# Substitutions in a minibinder against Ku

The target is the Ku domain of the non-homologous end joining protein Ku from Heliobacterium modesticaldum. Its site comprises exposed strand edges, a neighbouring helix and a loop.

Target sequence: ISFGLVHIPIKLFAATEEKDVRFHLLHKECHNPIQYQKRCPYCDREVTPEEIVKGFEYDKGRYVIITQEELEGLAPEGSRSIDIQSFVALKEIDPIFFVKTYYLSPDQHGQKAYALLRNALRETDRLALARVILRTKEALVALRVYGKGLAMHTMLYPEEIRSMEPL

Starting binder, 66 residues: GKEITFTIRLKATPENIKEFMEMLKVVIKKLAKNGDPDNYHFAKDLGKRLKIIIKIAKYEEYYKNQ

Nothing here is measured in a lab: structures and outcomes alike are computed predictions. Each variant makes substitutions in the incumbent, the best binder so far, and is compared with it.

## Variant 1

Problem: Binder Glu3 salt-bridges target Lys11, Phe6 packs among target Ile10, Leu12 and Val132, Asn16 hydrogen-bonds to target Gln85, and Asn39 grazes target Lys112. With Glu3Leu, Phe6Tyr, Asn16Thr and Asn39Pro, should we expect improvement?

Solution: No, expect a decline; the incumbent stays. Leu3 loses the salt bridge, and Tyr6 hydrogen-bonds to the backbone of target Ile133. Burying a hydroxyl or putting proline in a helix may cost, but neither is isolated.

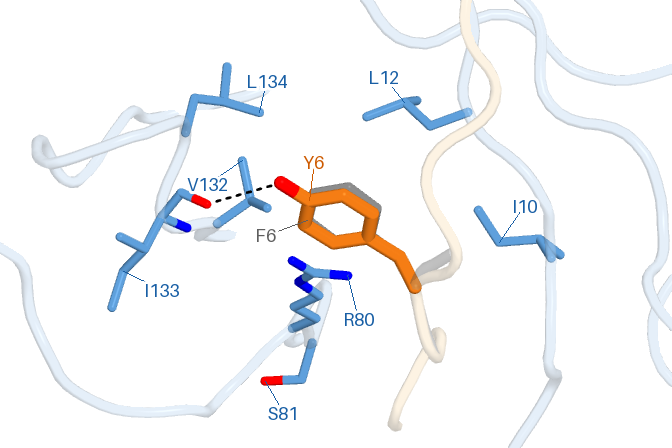
Phe6Tyr near target Ile10 and Ile133, with the old side chain gray, the new orange and target residues blue. Each close-up shows one of several predicted models, with close polar atoms joined by dashes; the text follows the consensus of the predictions, so the two can differ.

## Variant 2

Problem: Binder Arg9 and Lys30 salt-bridge target Asp83 and Glu123, respectively. Should Arg9Gly with Lys30Arg leave binding intact, or change it?

Solution: Predicted binding stays intact, and neither is kept. Arg30 preserves its salt bridge. Gly9 retains only backbone bonds to target Ile82 and Ile84, suggesting that these matter more than the side chain.

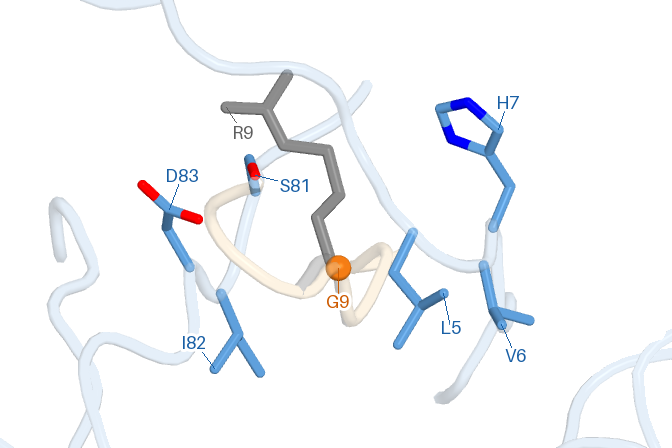
Arg9Gly near target His7, Ser81 and Asp83.

## Variant 3

Problem: Glu60, in the binder's second helix, brushes target Ile1 and Phe3. What verdict would you give Glu60Ile?

Solution: Neutral; predicted binding is flat and the incumbent stays. Ile60 rests against target Ile1, probably too peripheral a contact to matter.

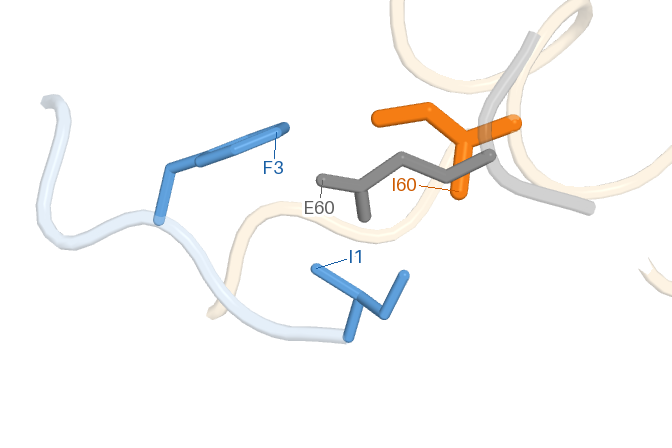
Glu60Ile near target Ile1 and Phe3.

## Variant 4

Problem: Does Glu60Trp, at that same light contact with target Ile1 and Phe3, improve complementarity?

Solution: No, modelled binding is unchanged, as is the incumbent. Trp60 meets target Ile1, but its bulk apparently adds little.

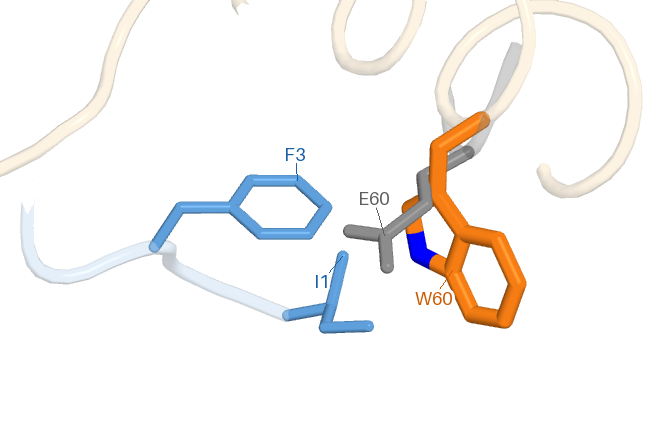
Glu60Trp near target Ile1 and Phe3.

## Variant 5

Problem: Leu10, on the binder's strand, packs against target Ile84 and Phe87. If built, would Leu10Ala beat the incumbent?

Solution: Probably not; it is predicted to fall short and is dropped. No reliable binding arrangement emerges. Alanine is probably too short to cover this hydrophobic patch.

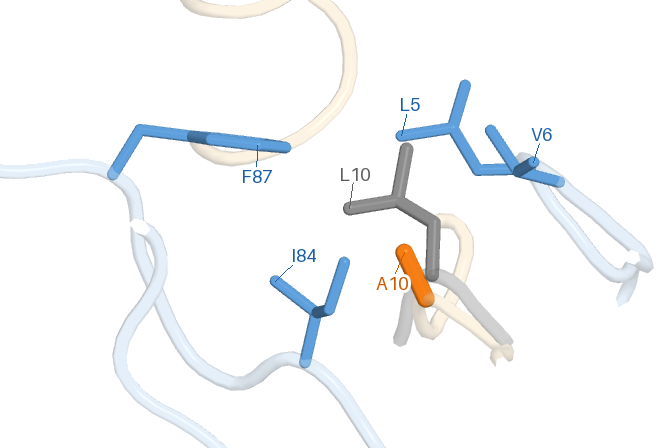
Leu10Ala near target Ile84 and Phe87.

## Variant 6

Problem: Binder Phe6 and Ile8 lie against target Ile10 and Ile82, Lys11 pairs backbones with target Ile84, and Leu46 touches target Val6. Should Phe6Asn, Ile8Glu, Lys11Val and Leu46Met improve the binder?

Solution: No, expect a large decline; the incumbent stays. The binder cannot be placed confidently. Polar groups at two hydrophobic strand positions are a plausible cause.

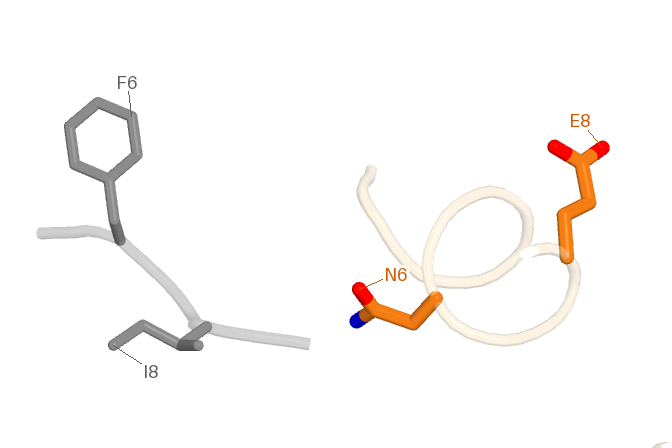
Phe6Asn and Ile8Glu, with the old binder overlaid on the new pose and no target residue near enough to draw.

## Variant 7

Problem: Binder Glu60 only skims target Ile1 and Phe3. Should Glu60Phe leave binding intact, or change it?

Solution: Leave it intact, by prediction; the incumbent stays. Phe60 finds no lasting contact, again suggesting little to gain from hydrophobicity here.

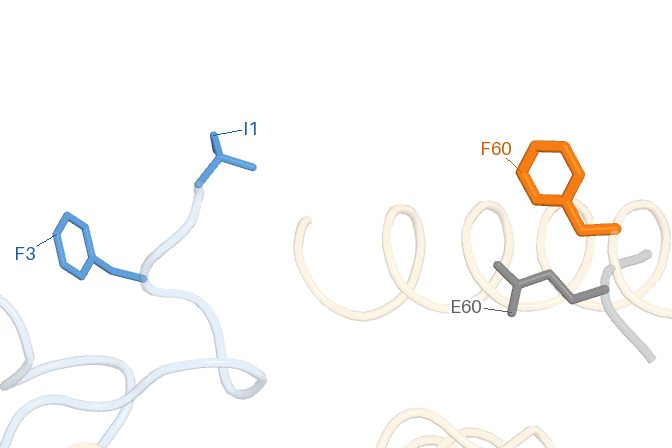
Glu60Phe near target Ile1 and Phe3.

## Variant 8

Problem: Binder Phe6 fills a pocket including target Ile10, Leu12, Ile82, Val132 and Leu134. What is your verdict on Phe6Glu?

Solution: Unfavourable; predicted binding goes down, so Phe6 stays. Glu6 keeps the backbone pairing and hydrogen-bonds to target Ser81, but loses target Val132 and Leu134. A charge probably suits this greasy pocket poorly.

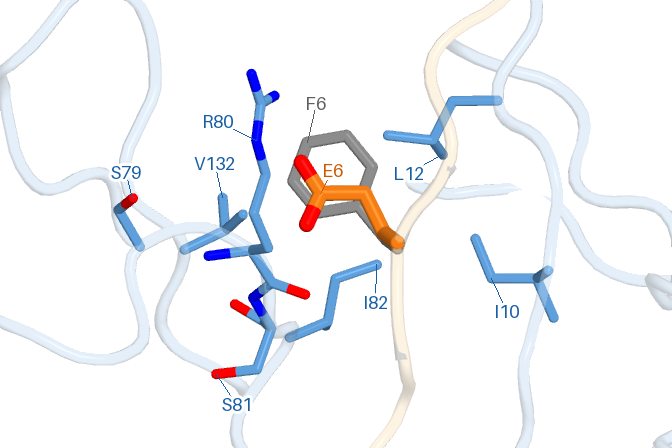
Phe6Glu near target Ile10, Ser81 and Val132.

## Variant 9

Problem: Binder Ile4 pairs backbones with target Leu12 and leans on target Arg80; binder Ile54, in the second helix, has no steady contact. Do Ile4Ala and Ile54Arg improve complementarity?

Solution: Predicted binding does improve, making this the incumbent. Ala4 keeps the pairing but leaves target Arg80, and Arg54 makes no steady contact. The contacts do not explain the gain.

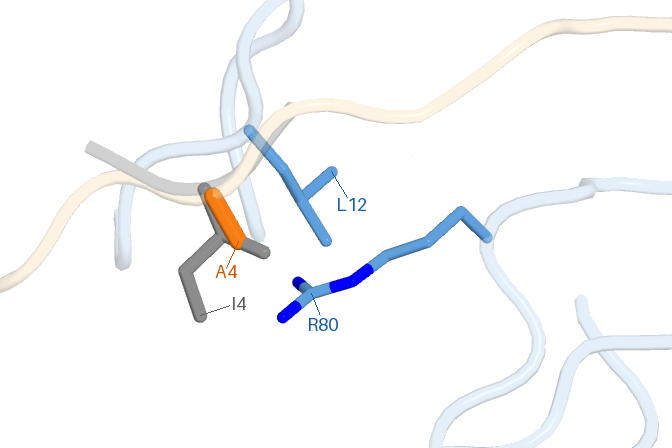
Ile4Ala near target Leu12 and Arg80.

## Variant 10

Problem: Binder Glu3 salt-bridges target Lys11 and touches target Phe13, while Asn39 grazes target Lys112. Would Glu3Ser with Asn39Asp beat the incumbent?

Solution: Most likely, yes, by a slight predicted margin; both carry forward. Ser3 still touches target Phe13 but loses the salt bridge. Asp39 forms one with target Lys112, which may more than compensate.

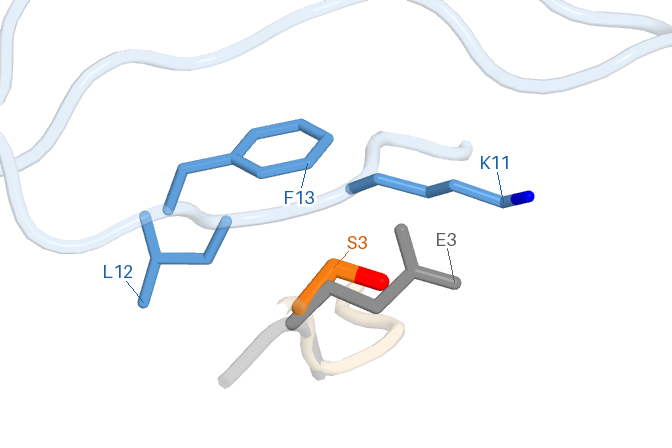
Glu3Ser near target Lys11 and Phe13.

## Variant 11

Problem: Binder Phe6 reaches target Val132, and Ala12, in a loop, brushes target Phe3. Should we expect Phe6Ile with Ala12Tyr to help?

Solution: No, expect a decline; neither is kept. Tyr12 meets target Val6, while Ile6 loses target Ser81 and Val132. The shorter, branched side chain may underfill the pocket, though Tyr12 could share the blame.

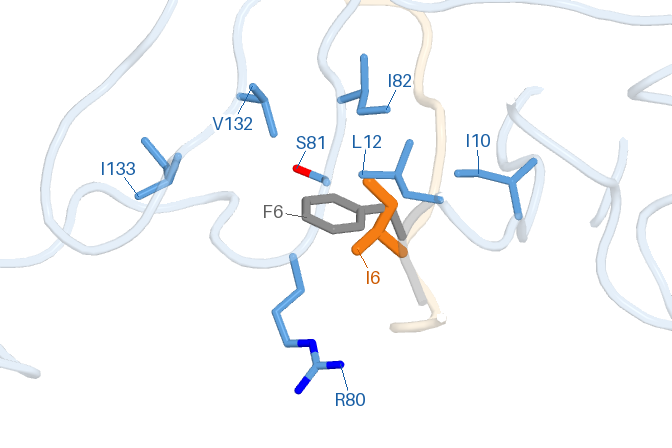
Phe6Ile near target Ile10, Ser81 and Val132.

## Variant 12

Problem: Binder Arg9 salt-bridges target Asp83, Leu10 covers target Ile84 and Phe87, and Val27 and Ala43 meet the target helix at Ala120 and Leu116, respectively. Should Arg9Gly, Leu10Val, Val27Ser and Ala43Phe change binding?

Solution: Yes, predicted binding is far worse; the incumbent stays. No dependable pose emerges. Since Arg9Gly is tolerated in variant 2, lost packing at binder positions 10 and 27 or crowding at 43 seems likelier to blame.

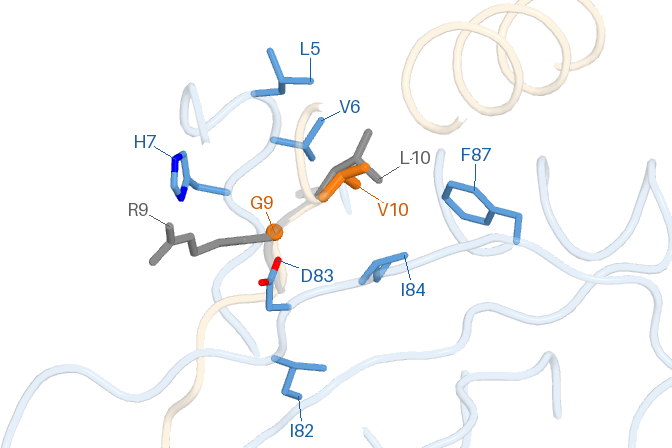
Arg9Gly and Leu10Val near target Asp83, Ile84 and Phe87.

## Variant 13

Problem: Binder Phe6 occupies its pocket, and Leu10 lies against target Ile84 and Phe87. How would you judge Phe6Met with Leu10Met?

Solution: Neutral; computed binding is flat, and neither is kept. Both methionines preserve the old contacts, and Met10 adds target Val6. Long, flexible hydrophobic chains can apparently mould to both spaces.

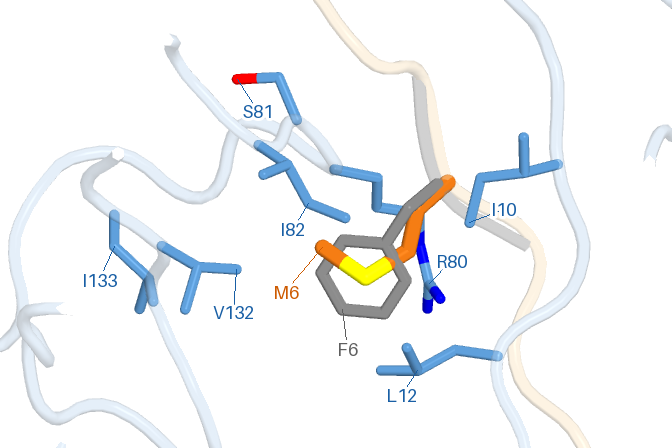
Phe6Met near target Ile10, Leu12 and Val132.

## Variant 14

Problem: Binder Lys2 skims target Phe13, Arg9 pairs backbones with target Ile82 and Ile84, Leu10 touches target Phe87, and Ile17 currently lacks steady contact. Do Lys2Ile, Arg9Pro, Leu10Phe and Ile17Leu improve complementarity?

Solution: No, predicted binding worsens greatly; the incumbent stays. The binder's placement is uncertain. Proline lacks the amide hydrogen needed for strand pairing, making Pro9 a likely but unproven culprit.

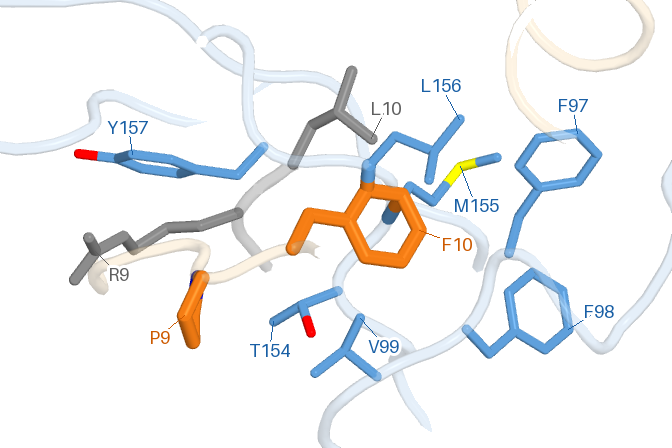
Leu10Phe and Arg9Pro, with the old binder overlaid on the new pose, near target Phe97, Phe98 and Tyr157.

## Variant 15

Problem: Binder Thr5 grazes target Lys11, Leu24 packs against target Leu116, Lys30 salt-bridges target Glu123, and Leu46 brushes target Val6 and Leu116. Would Thr5Ser, Leu24Ile, Lys30Ile and Leu46Met together beat the incumbent?

Solution: Most likely, yes; predicted binding improves and all carry forward. Ser5 and Ile24 keep their contacts, Ile30 touches target Glu123 without a salt bridge, and Met46 settles onto target Val6 and Leu116. That closer packing may help, though no substitution is isolated.

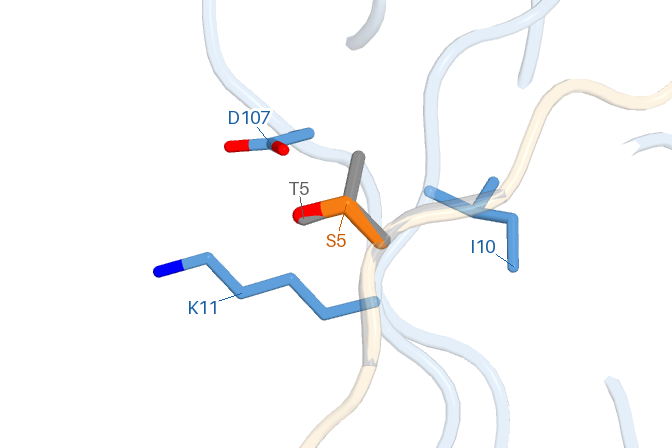
Thr5Ser near target Ile10, Lys11 and Asp107.

## Variant 16

Problem: Binder Phe6 fills its pocket, while Arg49 just reaches target Leu5. Should Phe6Asn with Arg49Glu improve the binder?

Solution: No, expect a slight decline; neither is kept. Glu49 has no steady contact, and Asn6 packs only against target Ile10. Retained backbone pairing and a new hydrogen bond to target Arg80 may soften the loss.

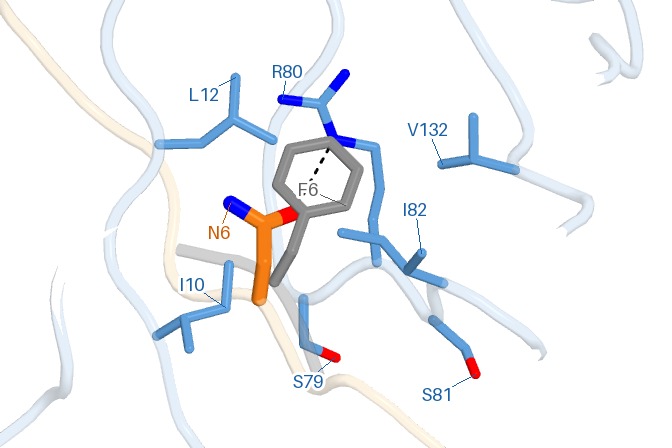
Phe6Asn near target Ile10 and Arg80.

## Variant 17

Problem: Gly47, in the binder's second helix, has no lasting target contact. Should Gly47Tyr leave binding intact, or change it?

Solution: Predicted binding changes slightly for the better, and Tyr47 is kept. It also lacks steady contact, so the interface offers no explanation; replacing glycine may stabilise the helix.

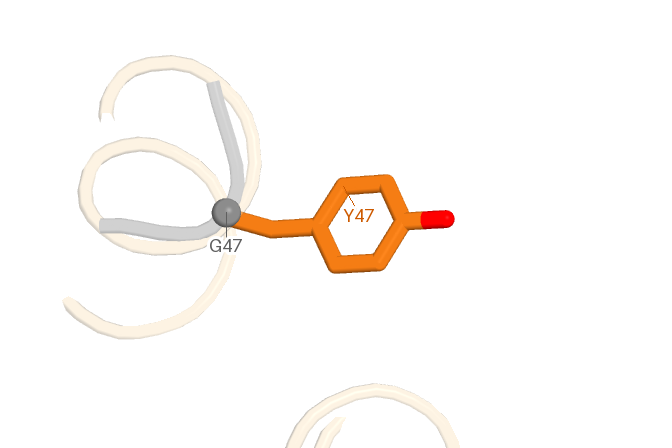
Gly47Tyr, with no target residue near enough to draw.

## Variant 18

Problem: Binder Ala4 pairs backbones with target Leu12, Phe6 occupies its pocket, Arg49 now lacks steady contact, and Leu50 touches target Leu5. What verdict fits Ala4Leu, Phe6Trp, Arg49Val and Leu50Trp?

Solution: Unfavourable; predicted binding falls sharply, and none is kept. The new side chains add target Arg80, Leu134, Phe3 and Val6, respectively, but Leu4 loses its backbone pairing and binder Arg9 its salt bridge. The added bulk may distort the strand's fit.

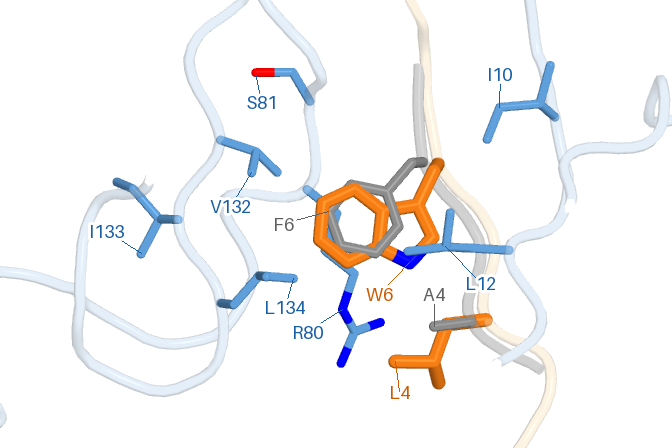
Phe6Trp and Ala4Leu near target Leu12, Arg80 and Leu134.

## What this target wants

The best design is variant 17, with a confidently modelled interface and far better predicted binding than the start. It carries Glu3Ser, Ile4Ala, Thr5Ser, Leu24Ile, Lys30Ile, Asn39Asp, Leu46Met, Gly47Tyr and Ile54Arg.

Final sequence: GKSASFTIRLKATPENIKEFMEMIKVVIKILAKNGDPDDYHFAKDMYKRLKIIRKIAKYEEYYKNQ

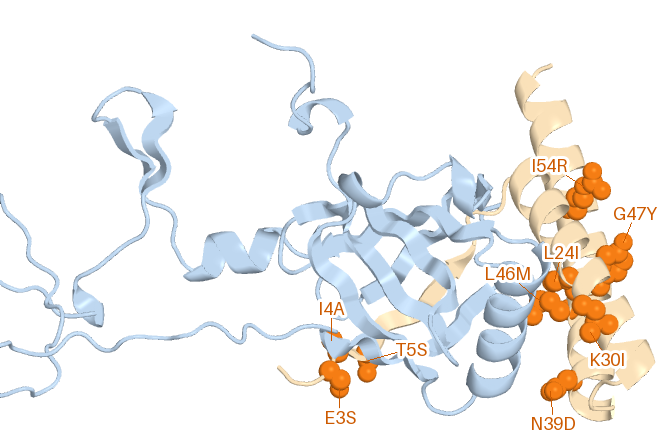
The final complex, with the target pale blue, the binder pale orange and side chains differing from the start as orange spheres.

The predictions favour a binder strand that pairs with both target edges, Ile8 to Leu12 and Arg80 to Ile84. Hydrophobic side chains appear to anchor it: phenylalanine or methionine at binder position 6, isoleucine at 8, and leucine or methionine at 10.

From the binder's helices, Phe20 and Met23 cover target Phe87, while Ile24, Val27, Phe42, Ala43 and Met46 surround target Leu116. Binder Asp36 and Asp39 complement target Lys112. Alanine at binder position 4 accompanies a gain, whereas hydrophobic residues at 60 add nothing.

The predictions disfavour glutamate at binder position 6 and alanine at 10. Less certainly, since these come in combinations, they argue against charge at 8, proline in the strand and several bulky substitutions at once.